Interviewer: The target is a DUF2795 domain-containing protein, with this sequence: MSQQPANPAQVEKCLKGMDYPADKQEVINYAKQHGADTQVEQALNRLPNETFNKPTDVSKAIGEMDRGQR

The starting minibinder is: HLFRRKMSPAELDRFFEEGLEDLEDYFDYAERTGDPRDLRAAKNAFYRLMRNWEEVVRAQGYSSLEAFFYSEENIYLFGSYYAEFQQYRDYYFQ

A model of the two together, with the target as the first chain:
Amino acid sequence: MSQQPANPAQVEKCLKGMDYPADKQEVINYAKQHGADTQVEQALNRLPNETFNKPTDVSKAIGEMDRGQR
Amino acid sequence: HLFRRKMSPAELDRFFEEGLEDLEDYFDYAERTGDPRDLRAAKNAFYRLMRNWEEVVRAQGYSSLEAFFYSEENIYLFGSYYAEFQQYRDYYFQ
């Protein structure tokens, strides 16, 4: 499956205002409802399957995943 | 001054990563203690990081953090660092 990078600014835009704590599926569902395109959805599907307690935890997980692909 | 020289992509990567790790330590500590003085120290660390990042990106030829991180050259290499930076600002200062 293609591992195309998502635009980090678009990822953050799609997650703005989300309530925490949130698990992986809740993050994905929120992003889809807030403008996530296919690339953003694919990036979020690769998040660890855990509960995130605050927005900085999600952005850290996304960043670590994104930088690990480079 | 170190922040006034051209840096390689690997040097920039380490610089941004170490800055965010340090910031995380400050805010995690402040959350553990619940002490407003520790939160203030963490917020001060955020401003110091912002100033340091501004100096470094200026030395790379960019006018601002946003200009550096959202450029076509840098957004996929480093943009996630900026996303994390913005979340600290949005979550702890707003």

All structures and outcomes here are computed predictions, not experimental measurements.

In which direction does the binder edit Tyr29Arg push predicted binding?

Designer: Nowhere; it stays about level. Neither side chain at this helix 1 position makes steady contact with the target. Binder Gln87 loses its contacts with target Glu12, at no evident cost. The starting design remains our template, the best design so far.

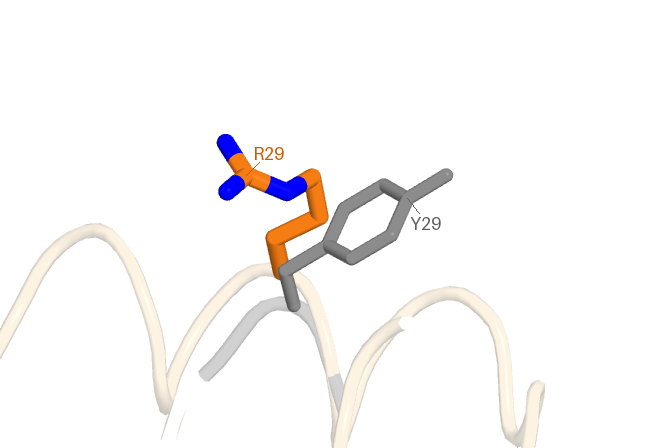
Tyr29Arg, with the old side chain gray and the new one orange; target residues, blue in close-ups, are too distant to appear. In every panel, a dashed line is a polar contact in that particular model; the discussion ignores those that don't recur across predictions.

Interviewer: Does Glu24Asp hurt or help?

Designer: It hurts predicted binding. Glu24, in helix 1, lies against target Lys60 and forms a salt bridge with it. The shorter aspartate keeps the bridge but loses the packing, so reach probably matters. Salt bridges from binder Glu31 and Asp90 to target Lys54 and Lys16 also disappear.

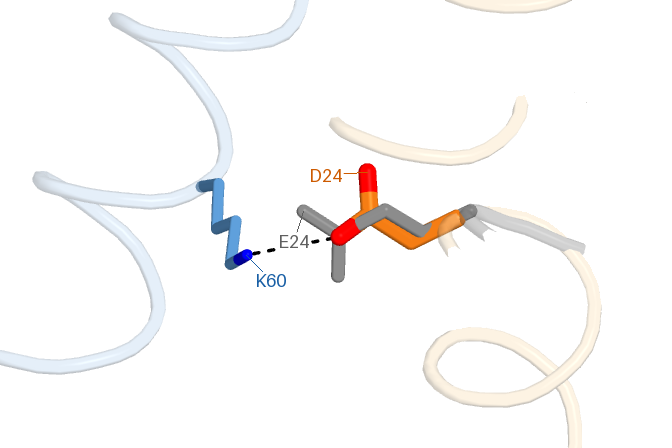
Glu24Asp beside target Lys60.

Interviewer: Tell me whether the Glu84Asn candidate gains or loses affinity.

Designer: Neither; predicted affinity is about unchanged, so Glu84 stays. Both residues rest on target Ser59 and Lys60 from helix 4. Asparagine gives up a salt bridge to target Arg67, but its hydrogen bonds to the target's Ser59 and Thr56 backbone may compensate.

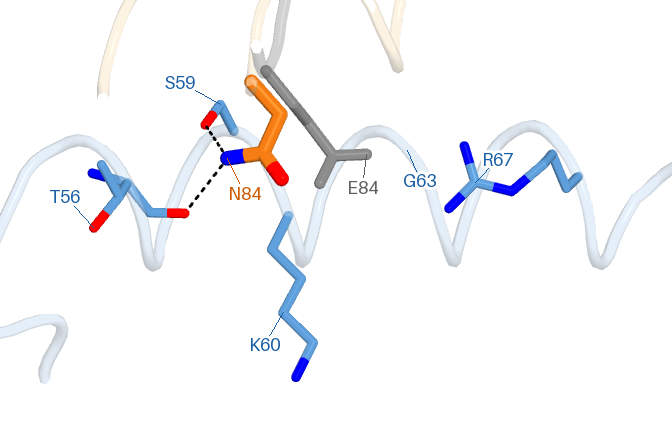
Glu84Asn with target Thr56, Ser59, Lys60 and Arg67.

Interviewer: Which way does Tyr81Arg move binding?

Designer: Sharply downward, in the prediction. Tyr81, in helix 4, lies against target Arg67 and hydrogen-bonds to it. Arginine would bring like charges together there, a plausible problem, but the candidate cannot be placed reliably on the target, so its contacts are unknown.

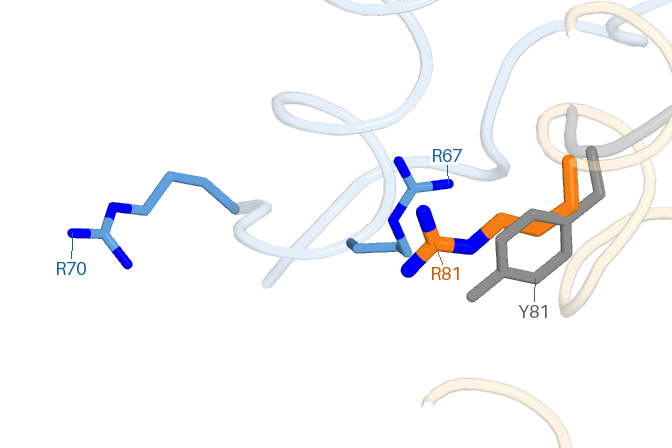
Tyr81Arg with target Arg67 and Arg70.

Interviewer: Say whether Ser80Thr hurts or helps.

Designer: It helps predicted binding, and Thr80 enters the template. This helix 4 residue keeps its hydrogen bond to target Arg67 and now also nestles against target Pro8, Gly63 and Asp66. Threonine's extra methyl group seems to fill space without sacrificing the hydroxyl.

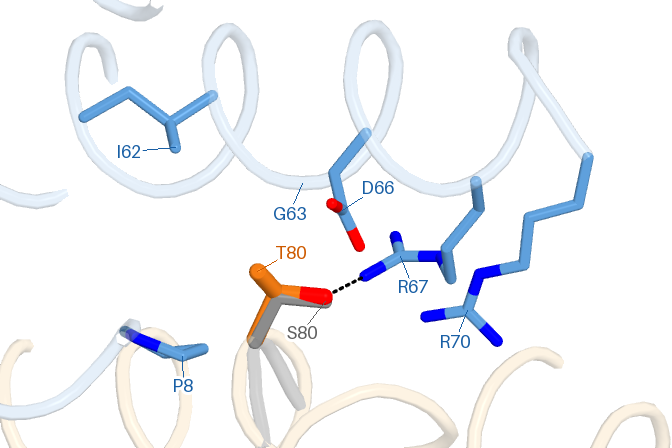
Ser80Thr among target Pro8, Gly63, Asp66 and Arg67.

Interviewer: Does the Tyr76Met candidate gain or lose affinity?

Designer: It loses predicted affinity. Tyr76, early in helix 4, covers target Pro5, Asn7 and Pro8, whereas methionine misses Pro8. A flat aromatic ring probably suits these prolines better than a flexible chain.

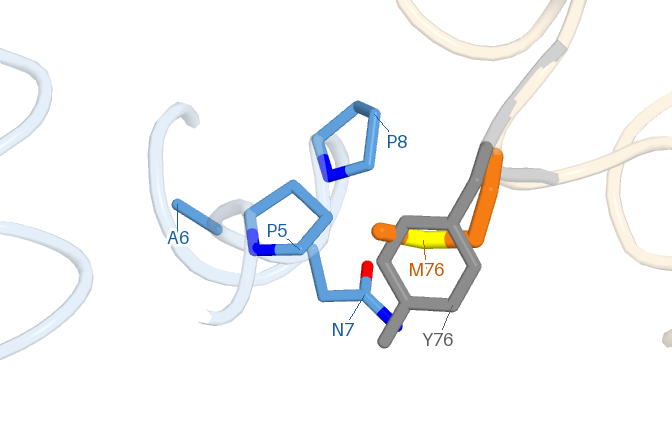
Tyr76Met beside target Pro5, Asn7 and Pro8.

Interviewer: In which direction does Gln87Tyr push binding?

Designer: Far downward, as modelled. Gln87, in helix 4, hydrogen-bonds to target Glu12 and touches target Thr56 and Ser59. Tyrosine loses that bond and sits against target Pro55 and Thr56. Distant contacts change too, including loss of binder Leu77's backbone bond to target Arg70, suggesting that the bulky ring shifts the binder.

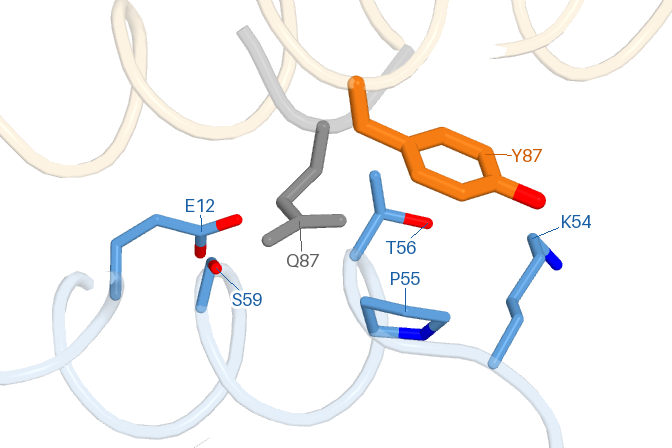
Gln87Tyr with target Glu12, Pro55, Thr56 and Ser59.

Interviewer: Does Ala83Met hurt or help?

Designer: It helps, by the prediction, and Met83 joins Thr80 in the template. From helix 4, alanine reaches only target Glu12, while methionine also reaches target Val11, Ser59 and Ile62, apparently filling a partly hydrophobic pocket. Nearby, binder Thr80 gains a hydrogen bond to target Asp66. Target Glu12 loses its bond to binder Gln87, meets binder Gln86 and comes close to binder Asp90's like charge.

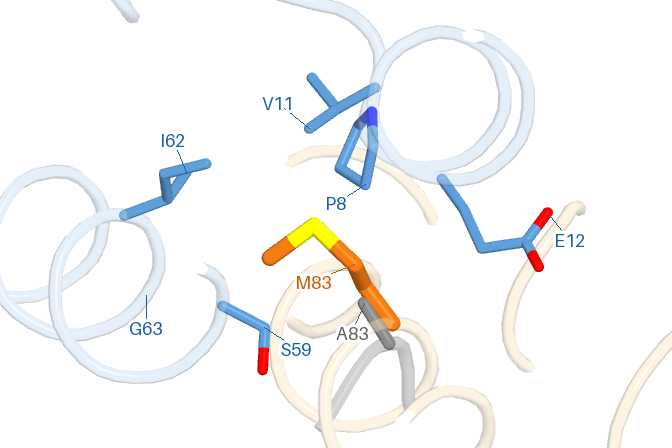
Ala83Met among target Val11, Glu12, Ser59 and Ile62.

Interviewer: Is affinity gained or lost with Glu84Arg?

Designer: A large loss is predicted. Arginine still rests on target Ser59 and Lys60, but the salt bridge to target Arg67 becomes a meeting of positive charges, and binder Thr80 loses its bond to that residue. Since neutral asparagine is tolerated, repulsion is a likelier cause than the missing bridge alone.

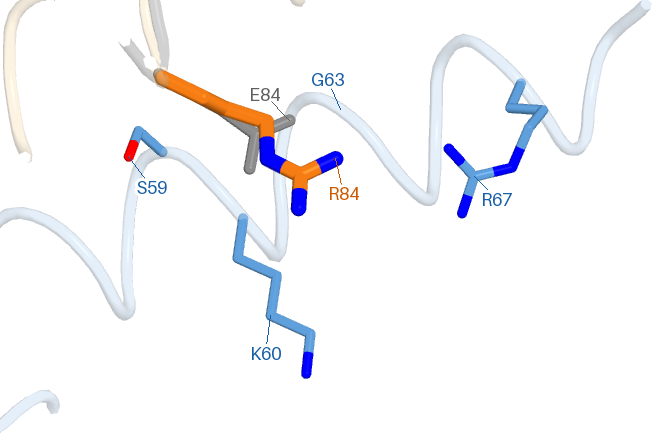
Glu84Arg with target Ser59, Lys60 and Arg67.

Interviewer: Where does Asp90Glu push binding?

Designer: Nowhere much, in the prediction, so Asp90 stays. Either acid, late in helix 4, forms a salt bridge with target Lys16. Glutamate avoids the close approach to target Glu12, which gains a hydrogen bond from binder Gln86 but loses contact with binder Met83. These changes may cancel.

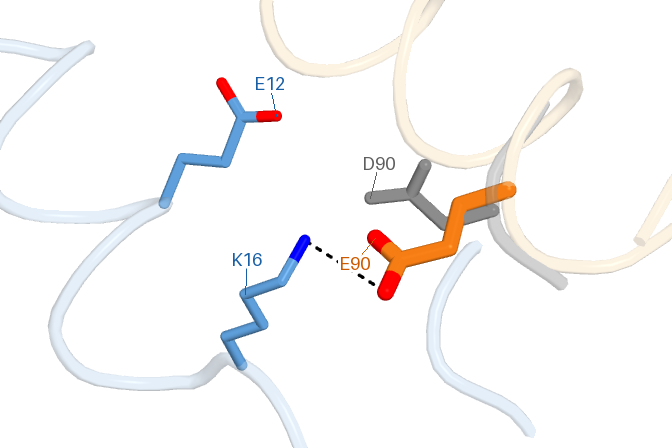
Asp90Glu with target Glu12 and Lys16.

Interviewer: Say whether Phe78Pro hurts or helps.

Designer: It hurts predicted binding badly. Phe78 only grazes target Arg70, and proline makes no lasting contact, so direct interactions explain little. Proline lacks a backbone amide hydrogen and may distort helix 4. That would fit binder Ile75 leaving target Pro8, and binder Met83 and Gln86 leaving target Glu12.

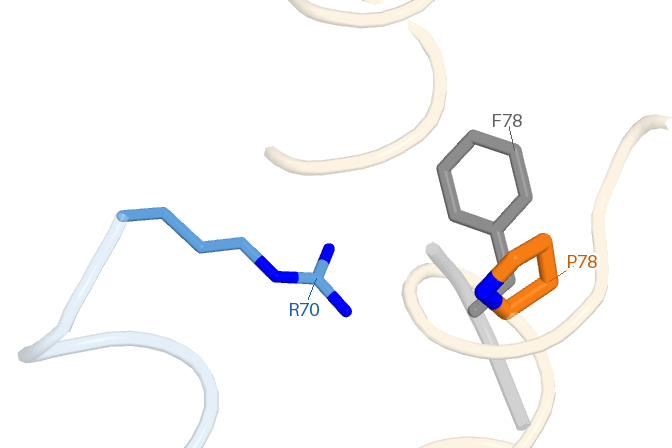
Phe78Pro near target Arg70.

Interviewer: Does the Tyr76Phe candidate gain or lose affinity?

Designer: Neither; computed affinity is about the same, and Tyr76 stays. Phenylalanine covers target Pro5, Asn7 and Pro8 just as tyrosine does. Alongside the methionine result, this suggests that the ring matters and its hydroxyl is dispensable.

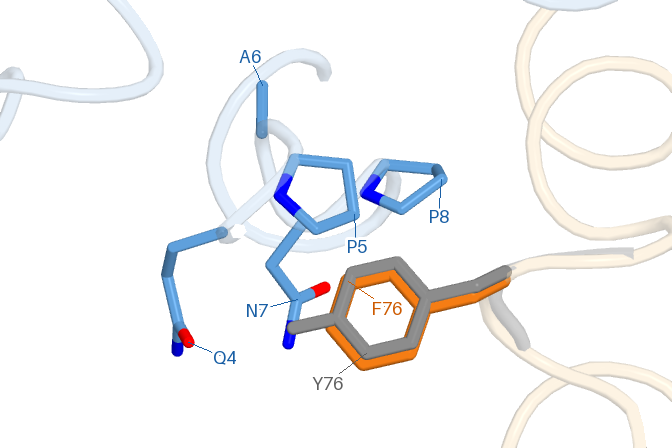
Tyr76Phe beside target Pro5, Asn7 and Pro8.

Interviewer: Which way does Thr80Ile push binding?

Designer: Downward, as predicted. Isoleucine still touches target Pro8 and Asp66 but no longer Gly63, and without a hydroxyl it loses the hydrogen bonds to target Asp66 and Arg67. A new salt bridge from binder Edge residue Glu17 to target Arg67 apparently cannot make up for that.

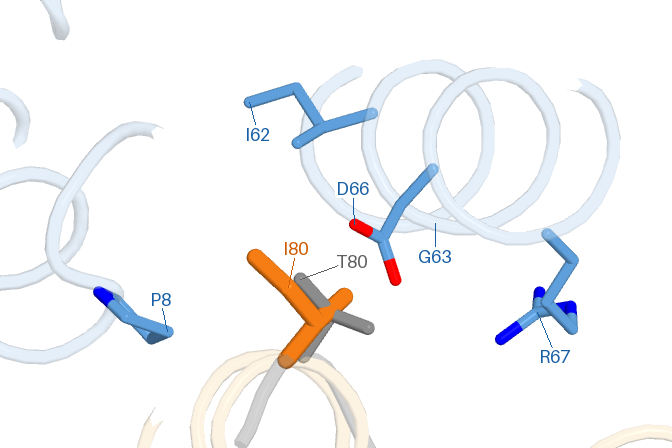
Thr80Ile among target Pro8, Gly63, Asp66 and Arg67.

Interviewer: Does Leu77Gln hurt or help?

Designer: Neither, in the prediction, so the template keeps Leu77. This helix 4 position hydrogen-bonds to target Arg70 through its backbone, which either residue can do. Glutamine also leans against that arginine, without a clear benefit.

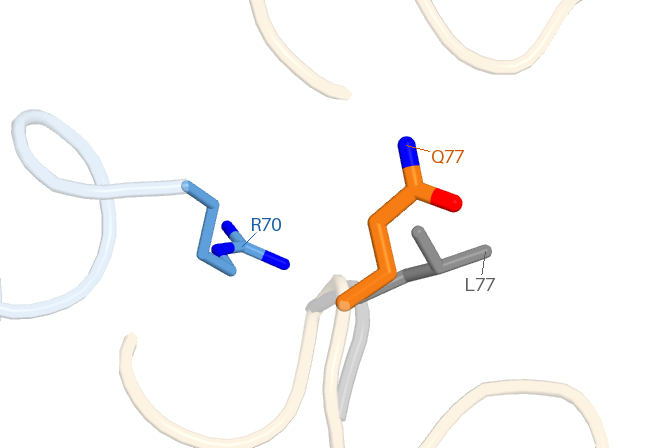
Leu77Gln beside target Arg70.

Interviewer: Tell me whether the Thr80Ser candidate gains or loses affinity.

Designer: It loses predicted affinity. Serine keeps the hydrogen bonds to target Asp66 and Arg67, but loses contact with target Pro8 and Gly63. Taken with isoleucine, this suggests that the site rewards both threonine's hydroxyl and its methyl group.

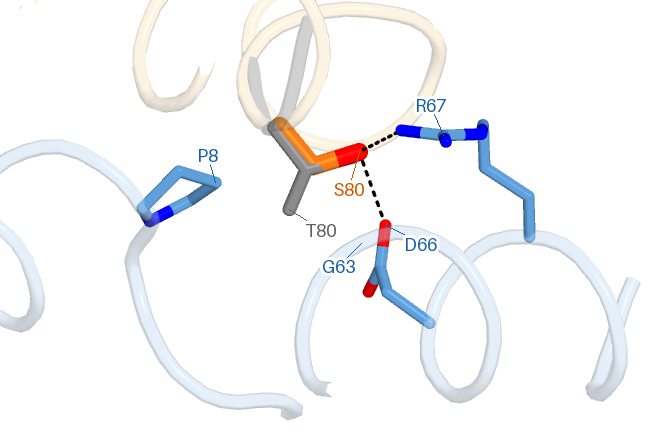
Thr80Ser among target Pro8, Gly63, Asp66 and Arg67.

Interviewer: In which direction does Gln87Ala push binding?

Designer: Upward, as modelled, and Ala87 enters the template. Glutamine, already without its bond to target Glu12, touches target Thr56 and Ser59; alanine touches only Thr56. The contacts don't explain the gain. Alanine may stabilize the helix or ease crowding, which would also fit the result with tyrosine.

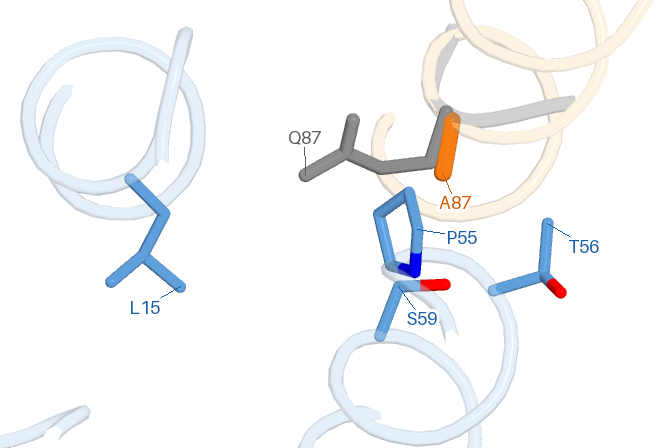
Gln87Ala with target Pro55, Thr56 and Ser59.

Interviewer: Say whether Gly79Leu hurts or helps.

Designer: It greatly hurts predicted binding. Gly79, in helix 4, just brushes target Pro8. Leucine reaches target Pro8, Val11, Ile62 and Asp66, but binder Tyr70 loses target Ala9, and binder Tyr76 loses target Pro5 and Asn7. The added bulk seems to lever the binder out of position.

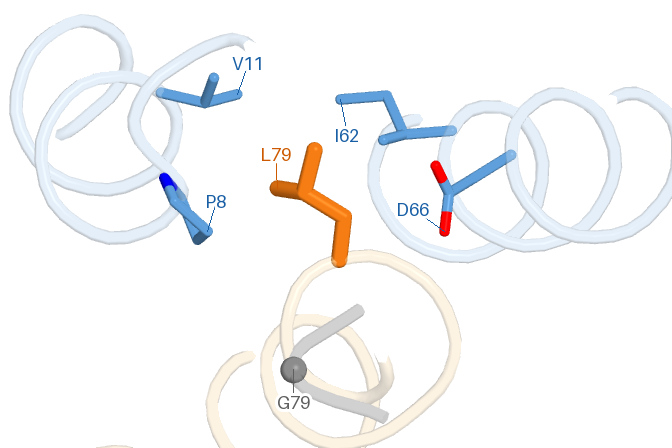
Gly79Leu with target Pro8, Val11, Ile62 and Asp66, the old binder laid onto the new pose.

Interviewer: Does the Gly79Trp candidate gain or lose affinity?

Designer: It loses a great deal of predicted affinity. No dependable bound arrangement emerges, so there are no new contacts to interpret. As with leucine, there is probably too little room where glycine approaches target Pro8.

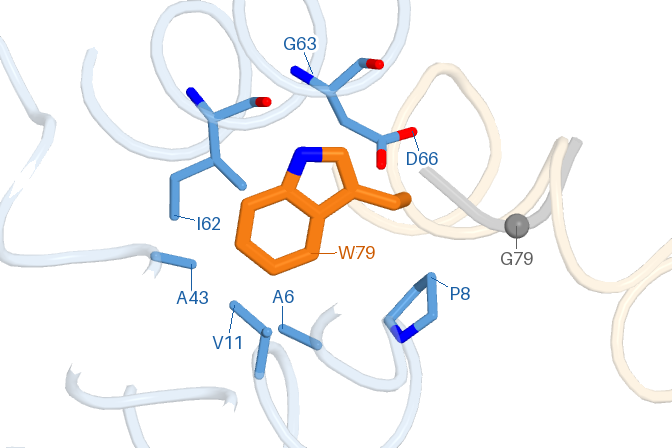
Gly79Trp laid onto the earlier design's pose, with target Pro8, Val11, Ile62 and Asp66.

Interviewer: Which design comes out best overall?

Designer: The template carrying Ser80Thr, Ala83Met and Gln87Ala. It is predicted to bind far better than the start, with a confidently modelled interface. Its sequence is: HLFRRKMSPAELDRFFEEGLEDLEDYFDYAERTGDPRDLRAAKNAFYRLMRNWEEVVRAQGYSSLEAFFYSEENIYLFGTYYMEFQAYRDYYFQ

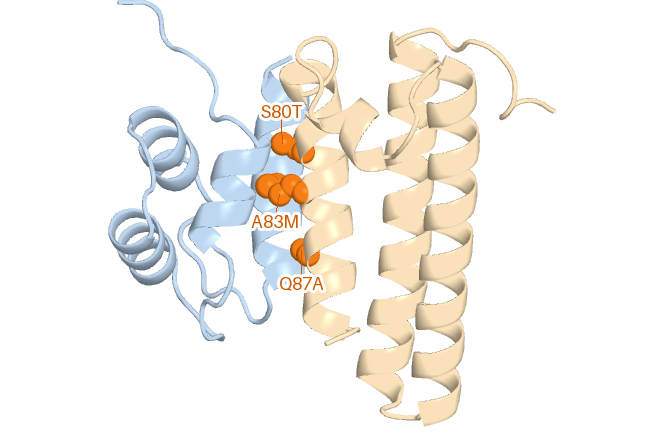
The final complex, with the target pale blue, the binder pale orange and side chains that differ from the start as orange spheres.

Interviewer: What does this target want from a binder?

Designer: The predictions favor an interface carried mainly by helix 4. They prefer threonine at 80, combining packing with hydrogen bonds to target Asp66 and Arg67, and methionine at 83, reaching target Val11 and Ile62. They also favor an aromatic ring at 76 against the target's prolines, tyrosine over arginine at 81, and a small alanine at 87. Glutamate or asparagine serves at 84, and either acid at 90. In helix 1, the longer glutamate at 24 suits target Lys60.

They argue against positive charge at 81 or 84 near target Arg67, proline at 78, a bulky ring at 87, and large side chains in place of Gly79, even when these make more contacts of their own.